The target is transcription factor Pcc1 from Caldivirga.

Target sequence: MTSRVSDSEPIEVSIRLRLSEDNEVVYRVFKVMEPEFKFKRGMVSTYLSNGDVVVVIKASDINSARSLINGVLKHIYLILSLQSGN

Starting nanobody, numbered sequentially along the chain: DVQLVESGGGLVQPGGSLRLSCAASGFTGYNYIVGWFRQAPGKEREFIGAILWLGRNPYYAISERGRFTISRDNSKNTLYLQMNSLRPEDTAVYYCAAVNLNNARWKYASGYDYWGQGTLVTVSS

Predicted complex (target, then binder):
Amino acid sequence: MTSRVSDSEPIEVSIRLRLSEDNEVVYRVFKVMEPEFKFKRGMVSTYLSNGDVVVVIKASDINSARSLINGVLKHIYLILSLQSGN
Amino acid sequence: DVQLVESGGGLVQPGGSLRLSCAASGFTGYNYIVGWFRQAPGKEREFIGAILWLGRNPYYAISERGRFTISRDNSKNTLYLQMNSLRPEDTAVYYCAAVNLNNARWKYASGYDYWGQGTLVTVSS
Repeated sequence: MTSRVSDSEPIEVSIRLRLSEDNEVVYRVFKVMEPEFKFKRGMVSTYLSNGDVVVVIKASDINSARSLINGVLKHIYLILSLQSGN
Repeated sequence: DVQLVESGGGLVQPGGSLRLSCAASGFTGYNYIVGWFRQAPGKEREFIGAILWLGRNPYYAISERGRFTISRDNSKNTLYLQMNSLRPEDTAVYYCAAVNLNNARWKYASGYDYWGQGTLVTVSS
């Protein structure tokens, strides 16, 4: 999606996750999910930095940023809830 | 389209062990939760445990801790349920099921979109 806001810079949010053993799972899931976020007036990029997972959200407006942030946090919560096992 | 096929059921004596398999195919994107359920005669489907398809650590229902183990073989796209110390009460049809990761109801049968046909386990002398 291309969106033009002539007077402002893109909104960028970075979420850094430093987890003991679930970093790779979160990374792998988010790498698969990246294309699903492109159609929400923004994008999500995921990479590893010194073993941490960094999820970068770029959005053209505040409503899109909120939506992407909420989606990213929901998925982190679901992954970690499942991995917390008994 | 997602397809799940269970196998490995059969007749086993009390105290015995059995390993069930769930062959999975059609996962686009690999962002699925895959779980095991069972249904005894006259009862609702009961959650046993689940794993993120890409994940490492299974989640188990509290009542099943210690006897059942969930594992996955990525090279064969297969999920396993190892059942030990089997009892007559474990007699049931065992199902594997799958749902996209974005579903928060993965501890409940109603939260799963894809189901296998089931495999019967009978624990009897």

All structures and outcomes here are computed predictions, and none has been confirmed by experiment.

## Step 1: Tyr30Leu and Leu52Asp

If Tyr30Leu in CDR1 and Leu52Asp in CDR2 are introduced, the nanobody is predicted to bind less well. The first mutation removes an aromatic ring, and the second puts a charge in place of a hydrophobic side chain. Neither design can be placed reliably on the target, so no contact explains the loss. The starting design remains the parent, the best design so far, on which each new variant is built.

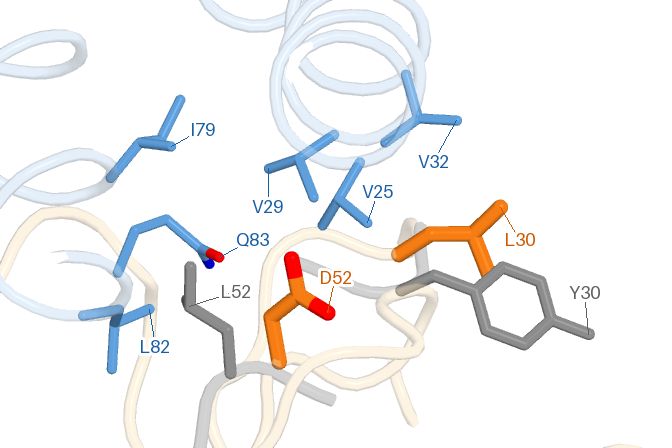
Leu52Asp and Tyr30Leu, with old side chains in gray, new ones in orange, and target residues Val25, Val29, Val32, Ile79, Leu82 and Gln83 in blue. Each close-up shows one of several predicted models, with close polar atoms joined by dashes; the text counts only contacts that most of the models share.

## Step 2: Pro58Ile

Taken alone, Pro58Ile is expected to make the nanobody bind less tightly than the parent. Proline restricts the backbone, so replacing it could alter the shape of CDR2. That remains conjecture, since the binding mode is uncertain with either residue. Pro58 stays.

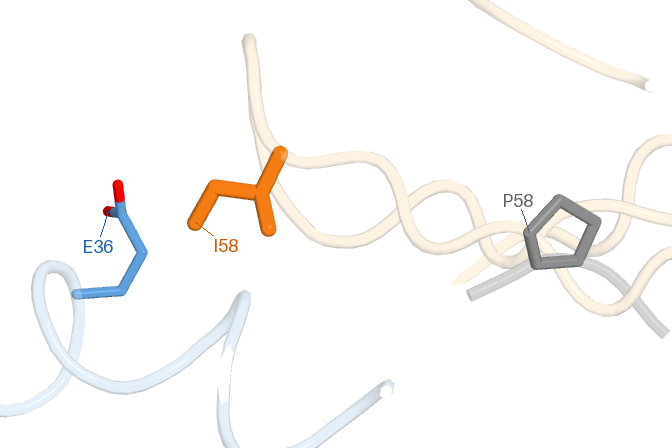
Pro58Ile near target Glu36, with the parent laid onto the variant's pose.

## Step 3: Leu54Asp and Asn57His

The variant with Leu54Asp and Asn57His shows reduced predicted binding. CDR2 trades a leucine for an acid, which is costly to bury, and an amide for a bulkier ring. Without a trustworthy pose, the loss cannot be traced to either mutation, and both are dropped.

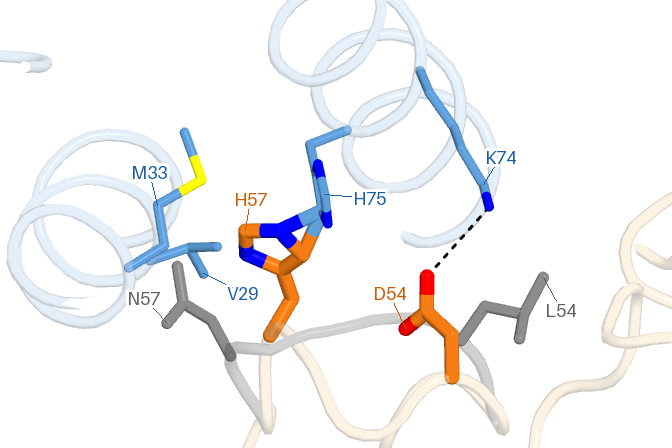
Leu54Asp and Asn57His with target Val29, Met33, Lys74 and His75, the parent overlaid on the new pose.

## Step 4: Asn103His

With Asn103His in CDR3, the nanobody is predicted to bind about as well as before. The histidine makes no consistent contact with the target, which fits a substitution of little consequence. The parent keeps Asn103.

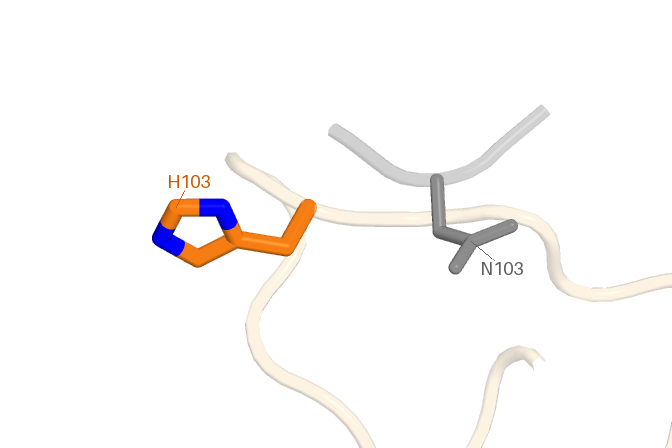
Asn103His, with no target residue near enough to be drawn.

## Step 5: Tyr30Phe and Ala50Arg

In the variant carrying Tyr30Phe and Ala50Arg, the modelled association is weaker than in the parent. CDR1 loses only a hydroxyl, while CDR2 gains a long, charged side chain in place of a methyl group. The placement on the target is too uncertain to show which matters, and neither is kept.

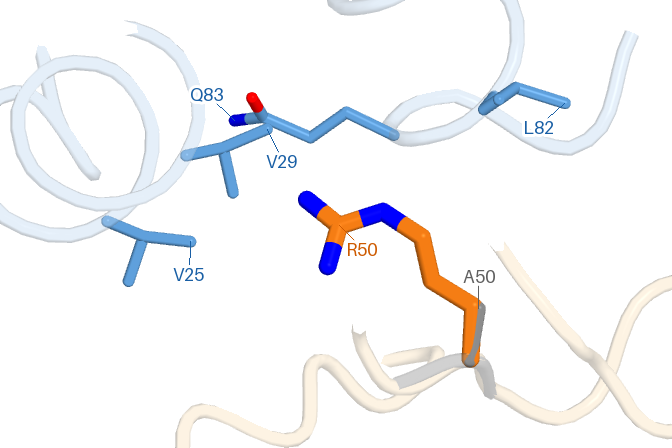
Ala50Arg with target Val25, Val29, Leu82 and Gln83, the parent superimposed on the new pose.

## Step 6: Leu52Gly and Tyr59Trp

As far as predicted binding goes, combining Leu52Gly and Tyr59Trp in CDR2 is detrimental. Glycine removes a hydrophobic side chain and loosens the backbone, while tryptophan enlarges an aromatic one. There are again no dependable contacts to interpret, and the parent stands.

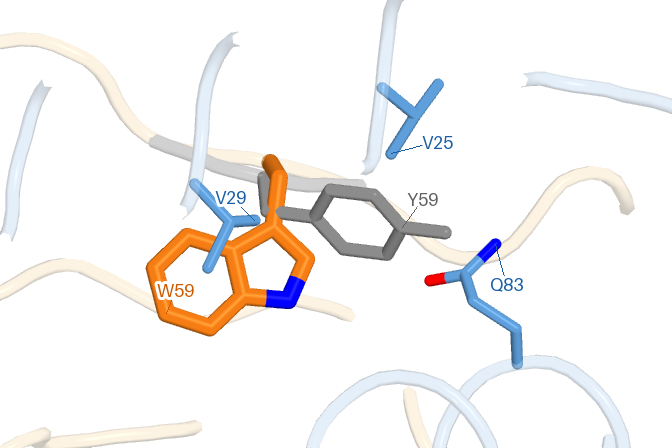
Tyr59Trp with target Val25, Val29 and Gln83, the parent laid onto the new pose.

## Step 7: Leu52Arg and Asn57Gly

If Leu52Arg and Asn57Gly are introduced into CDR2, the computed verdict is impaired binding, so the pair is discarded. The pose remains unresolved. Aspartate, glycine and arginine at binder position 52 have now all appeared in poorer variants. This suggests that the hydrophobic leucine is useful, although a second mutation accompanies each replacement.

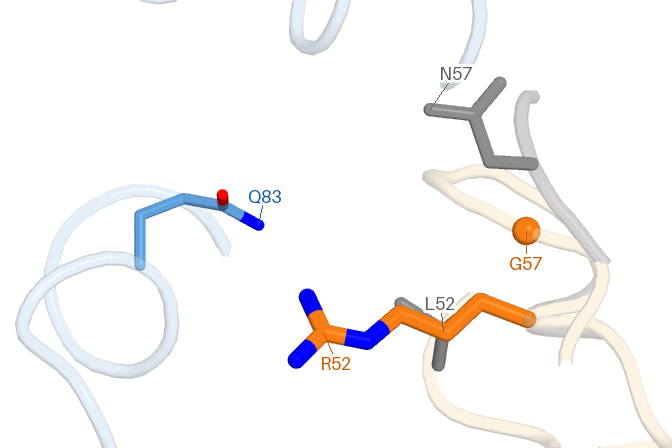
Leu52Arg and Asn57Gly with target Gln83, the parent overlaid on the variant's pose.

## Step 8: Leu54Ala and Trp106Val

Taken together, Leu54Ala in CDR2 and Trp106Val in CDR3 are predicted to loosen binding. Both shrink a hydrophobic side chain, perhaps leaving less surface to bury, but there is no reliable complex to test that reading against. The starting design is still the parent.

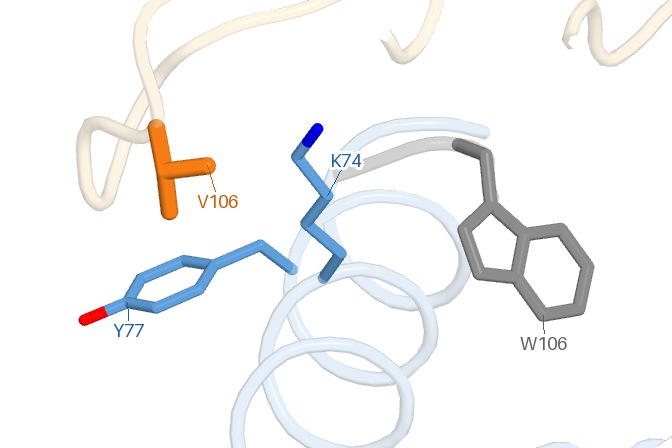
Trp106Val with target Lys74 and Tyr77, the parent superimposed on the variant's pose.

## Step 9: Asn102Ile and Ala104Tyr

The variant with Asn102Ile and Ala104Tyr in CDR3 shows essentially unchanged predicted binding. Unlike the parent, it has contacts that can be described. Ile102 hydrogen-bonds through its backbone to target Lys74 and rests against target His75, while Tyr104 lies on the target's helical residues Lys74, Tyr77 and Leu78. Plausible contacts do not guarantee a better design, and these mutations are not carried forward.

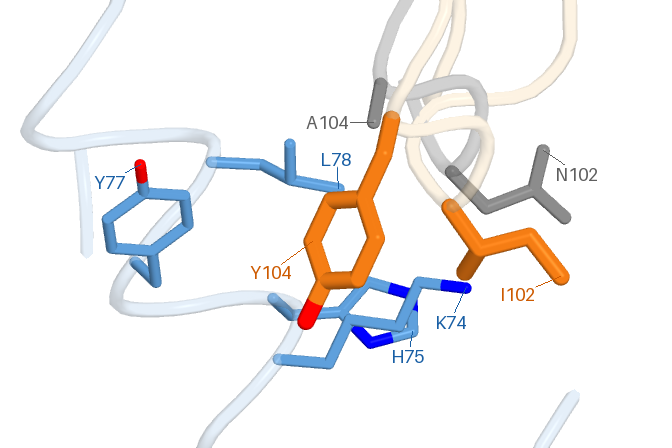
Asn102Ile and Ala104Tyr with target Lys74, His75, Tyr77 and Leu78.

## Step 10: Arg56Thr and Asn102Gly

With Arg56Thr in CDR2 and Asn102Gly in CDR3, the nanobody is predicted to bind far more tightly. Where the parent has no settled pose, Thr56 now hydrogen-bonds to target Gln83 through both backbone and side chain, and the backbone of Gly102 bonds to target Lys74.

A short hydroxyl side chain may suit the glutamine better than a long arginine does, and glycine may help CDR3 settle against the helix. Ile102 also makes the backbone bond in step 9, so that bond alone is unlikely to explain the gain. Neither mutation is tested separately, and both enter the new parent.

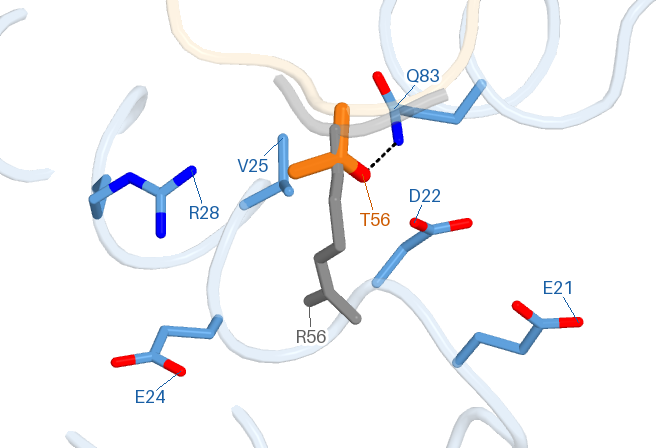
Arg56Thr with target Glu21, Asp22, Glu24, Val25, Arg28 and Gln83.

## Step 11: Asn31Val

In the Asn31Val variant, predicted binding is stronger than in the parent. This CDR1 residue touches target Val32 as an asparagine, and both Val29 and Val32 as a valine. Its binder neighbor Tyr30 also comes to rest on target Glu36. A nonpolar side chain probably suits this stretch of helix because the target's valine side chains offer an amide no hydrogen-bonding partner. Val31 is carried forward.

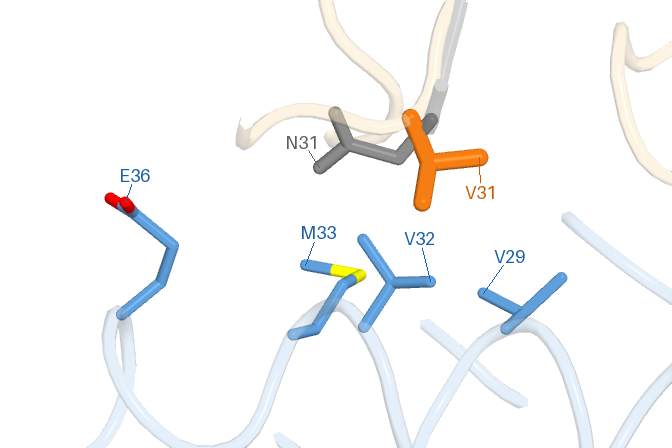
Asn31Val with target Val29, Val32, Met33 and Glu36.

## Step 12: Gly55Arg

For predicted binding, Gly55Arg in CDR2 is severely detrimental. Gly55 only grazes target Val25 and Gln83, and arginine manages no more than a brush with Val25. The larger change is next door, where binder Thr56 and Asn57 lose their backbone hydrogen bonds to target Gln83, and Asn57 also loses its bond to that residue's backbone.

The loop seems to need glycine's small size or backbone freedom to present those groups. A residue can thus matter greatly while making little contact itself. Gly55 is retained.

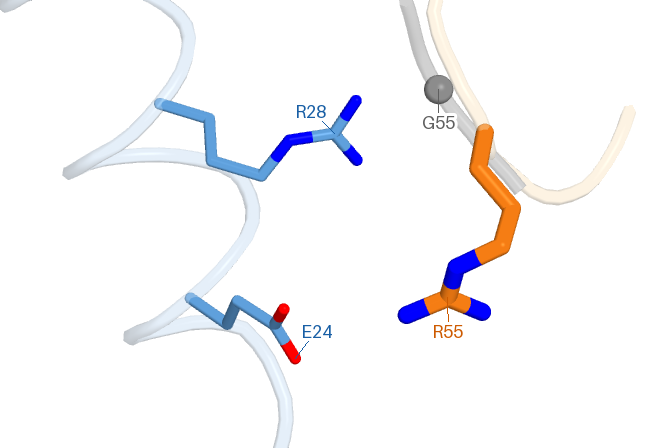
Gly55Arg with target Glu24 and Arg28, the parent laid onto the new pose.

## Step 13: Trp106Tyr

If Trp106Tyr is introduced into CDR3, binding is expected to suffer. Tryptophan sits against target Ser81 and Leu82. Tyrosine keeps the Leu82 contact, reaches target Leu78 and hydrogen-bonds to Ser81, so the contacts alone do not explain the decline. Possibly the broader indole covers this surface better, and a hydrogen bond that competes with water is poor compensation. The parent keeps Trp106.

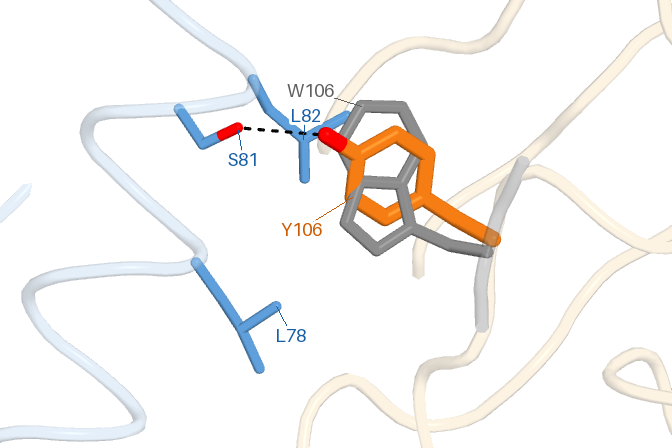
Trp106Tyr with target Leu78, Ser81 and Leu82.

## Step 14: Leu101Met

On its own, Leu101Met in CDR3 gives a variant predicted to bind far less tightly than the parent. Leucine nestles among target His75, Leu78 and Ile79. Methionine keeps His75 and Ile79 but gives up Leu78 and extends to target Val29 and Met33. Elsewhere, binder Arg65 gains a contact with target Asn86.

The wider reach does not pay. Branched leucine probably fits this hydrophobic site more snugly than the flexible, unbranched methionine, and Leu101 stays.

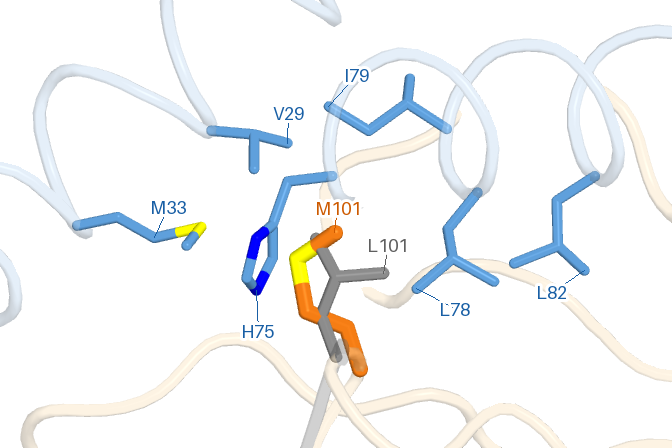
Leu101Met with target Val29, Met33, His75, Leu78, Ile79 and Leu82.

## Step 15: Tyr30Arg and Trp106Tyr

The variant combining Tyr30Arg and Trp106Tyr shows reduced computed binding. In CDR1, a salt bridge from Arg30 to target Glu36 replaces the tyrosine's packing there. In CDR3, Tyr106 touches target Leu82 but loses the tryptophan's contact with Ser81. Binder Arg65 also gains a hydrogen bond to the backbone of target Asn86.

Since Trp106Tyr is unfavorable by itself, Arg30 need not be harmful, but its salt bridge does not rescue the variant. Both mutations are dropped.

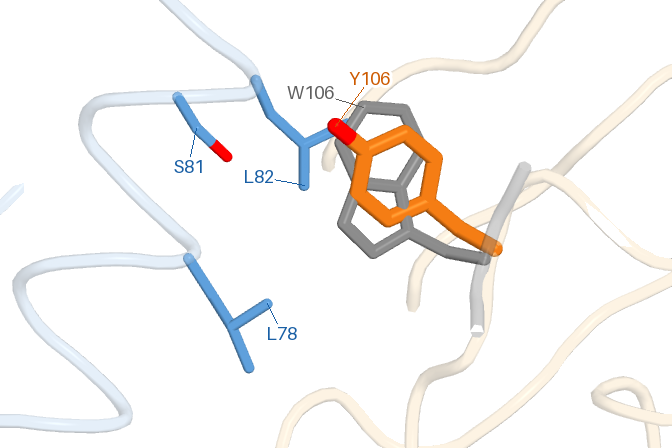
Trp106Tyr in the double variant, with target Leu78, Ser81 and Leu82.

## Step 16: Asn57Lys and Ala104Leu

With Asn57Lys in CDR2 and Ala104Leu in CDR3, the nanobody is expected to bind more tightly. Lys57 gives up the hydrogen bond from its own backbone to target Gln83, but still leans on that residue and bonds to its backbone. It adds salt bridges to Glu21 and Asp22 in a target loop. Where Ala104 only skims target Leu78, leucine packs against Lys74, Tyr77 and Leu78.

Charge pairing and fuller packing could both contribute, and their shares cannot be separated. Tyr104 reaches the same residues in step 9, in a different background, without a net gain. Both mutations are kept.

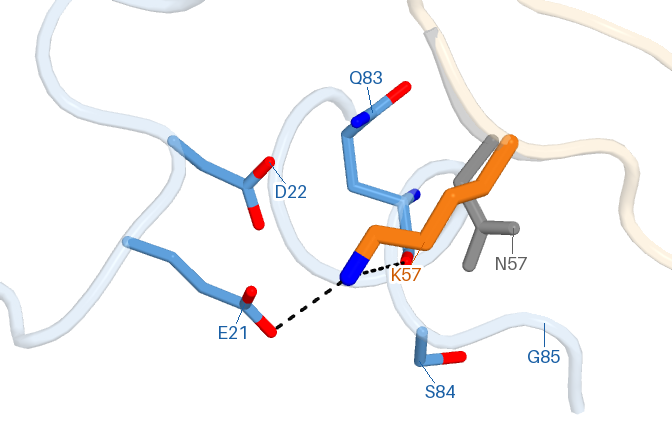
Asn57Lys with target Glu21, Asp22, Gln83, Ser84 and Gly85.

## What the target asks of a binder

The best design of the series carries Asn31Val, Arg56Thr, Asn57Lys, Asn102Gly and Ala104Leu. It has a confidently modelled interface and is predicted to bind far better than the start.

Final sequence: DVQLVESGGGLVQPGGSLRLSCAASGFTGYVYIVGWFRQAPGKEREFIGAILWLGTKPYYAISERGRFTISRDNSKNTLYLQMNSLRPEDTAVYYCAAVNLGNLRWKYASGYDYWGQGTLVTVSS

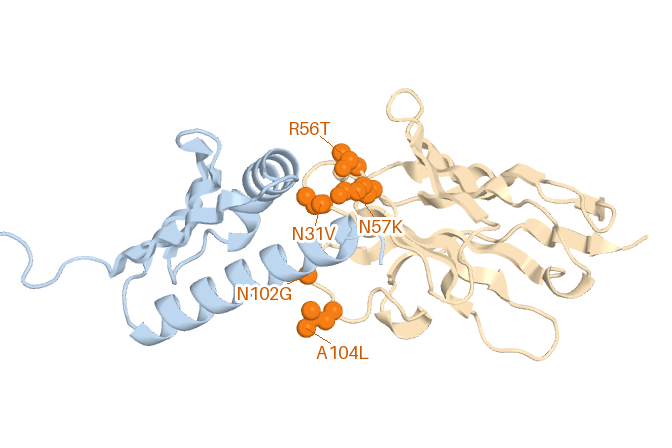
The whole final complex, with the target in pale blue, the binder in pale orange and the side chains that differ from the start as orange spheres.

The predictions favor well-fitted hydrophobic side chains against the target's helices. Binder Val31 and Leu54 cover target Val29 and Val32, while binder Ile33 and Leu52 meet target Leu82. In CDR3, Leu101, Leu104 and Trp106 line the target surface from Lys74 to Leu82. Single mutations give the clearest support to valine at 31, leucine at 101 and tryptophan at 106.

Around this core, the favored design matches polar groups. It has a short hydrogen-bonding side chain at 56 for target Gln83, a positive charge at 57 for target Glu21 and Asp22, and a glycine at 102 whose backbone meets target Lys74. These preferences rest on paired mutations and are less certain.

The predictions argue most strongly against replacing Gly55 with a bulky residue such as arginine and against exchanging Leu101 for methionine. They also disfavor a smaller ring at 106 and, more tentatively, charged or very small residues at 52 and 54. On this target, an added hydrogen bond or salt bridge is not predicted to make up for losing a well-fitted hydrophobic side chain.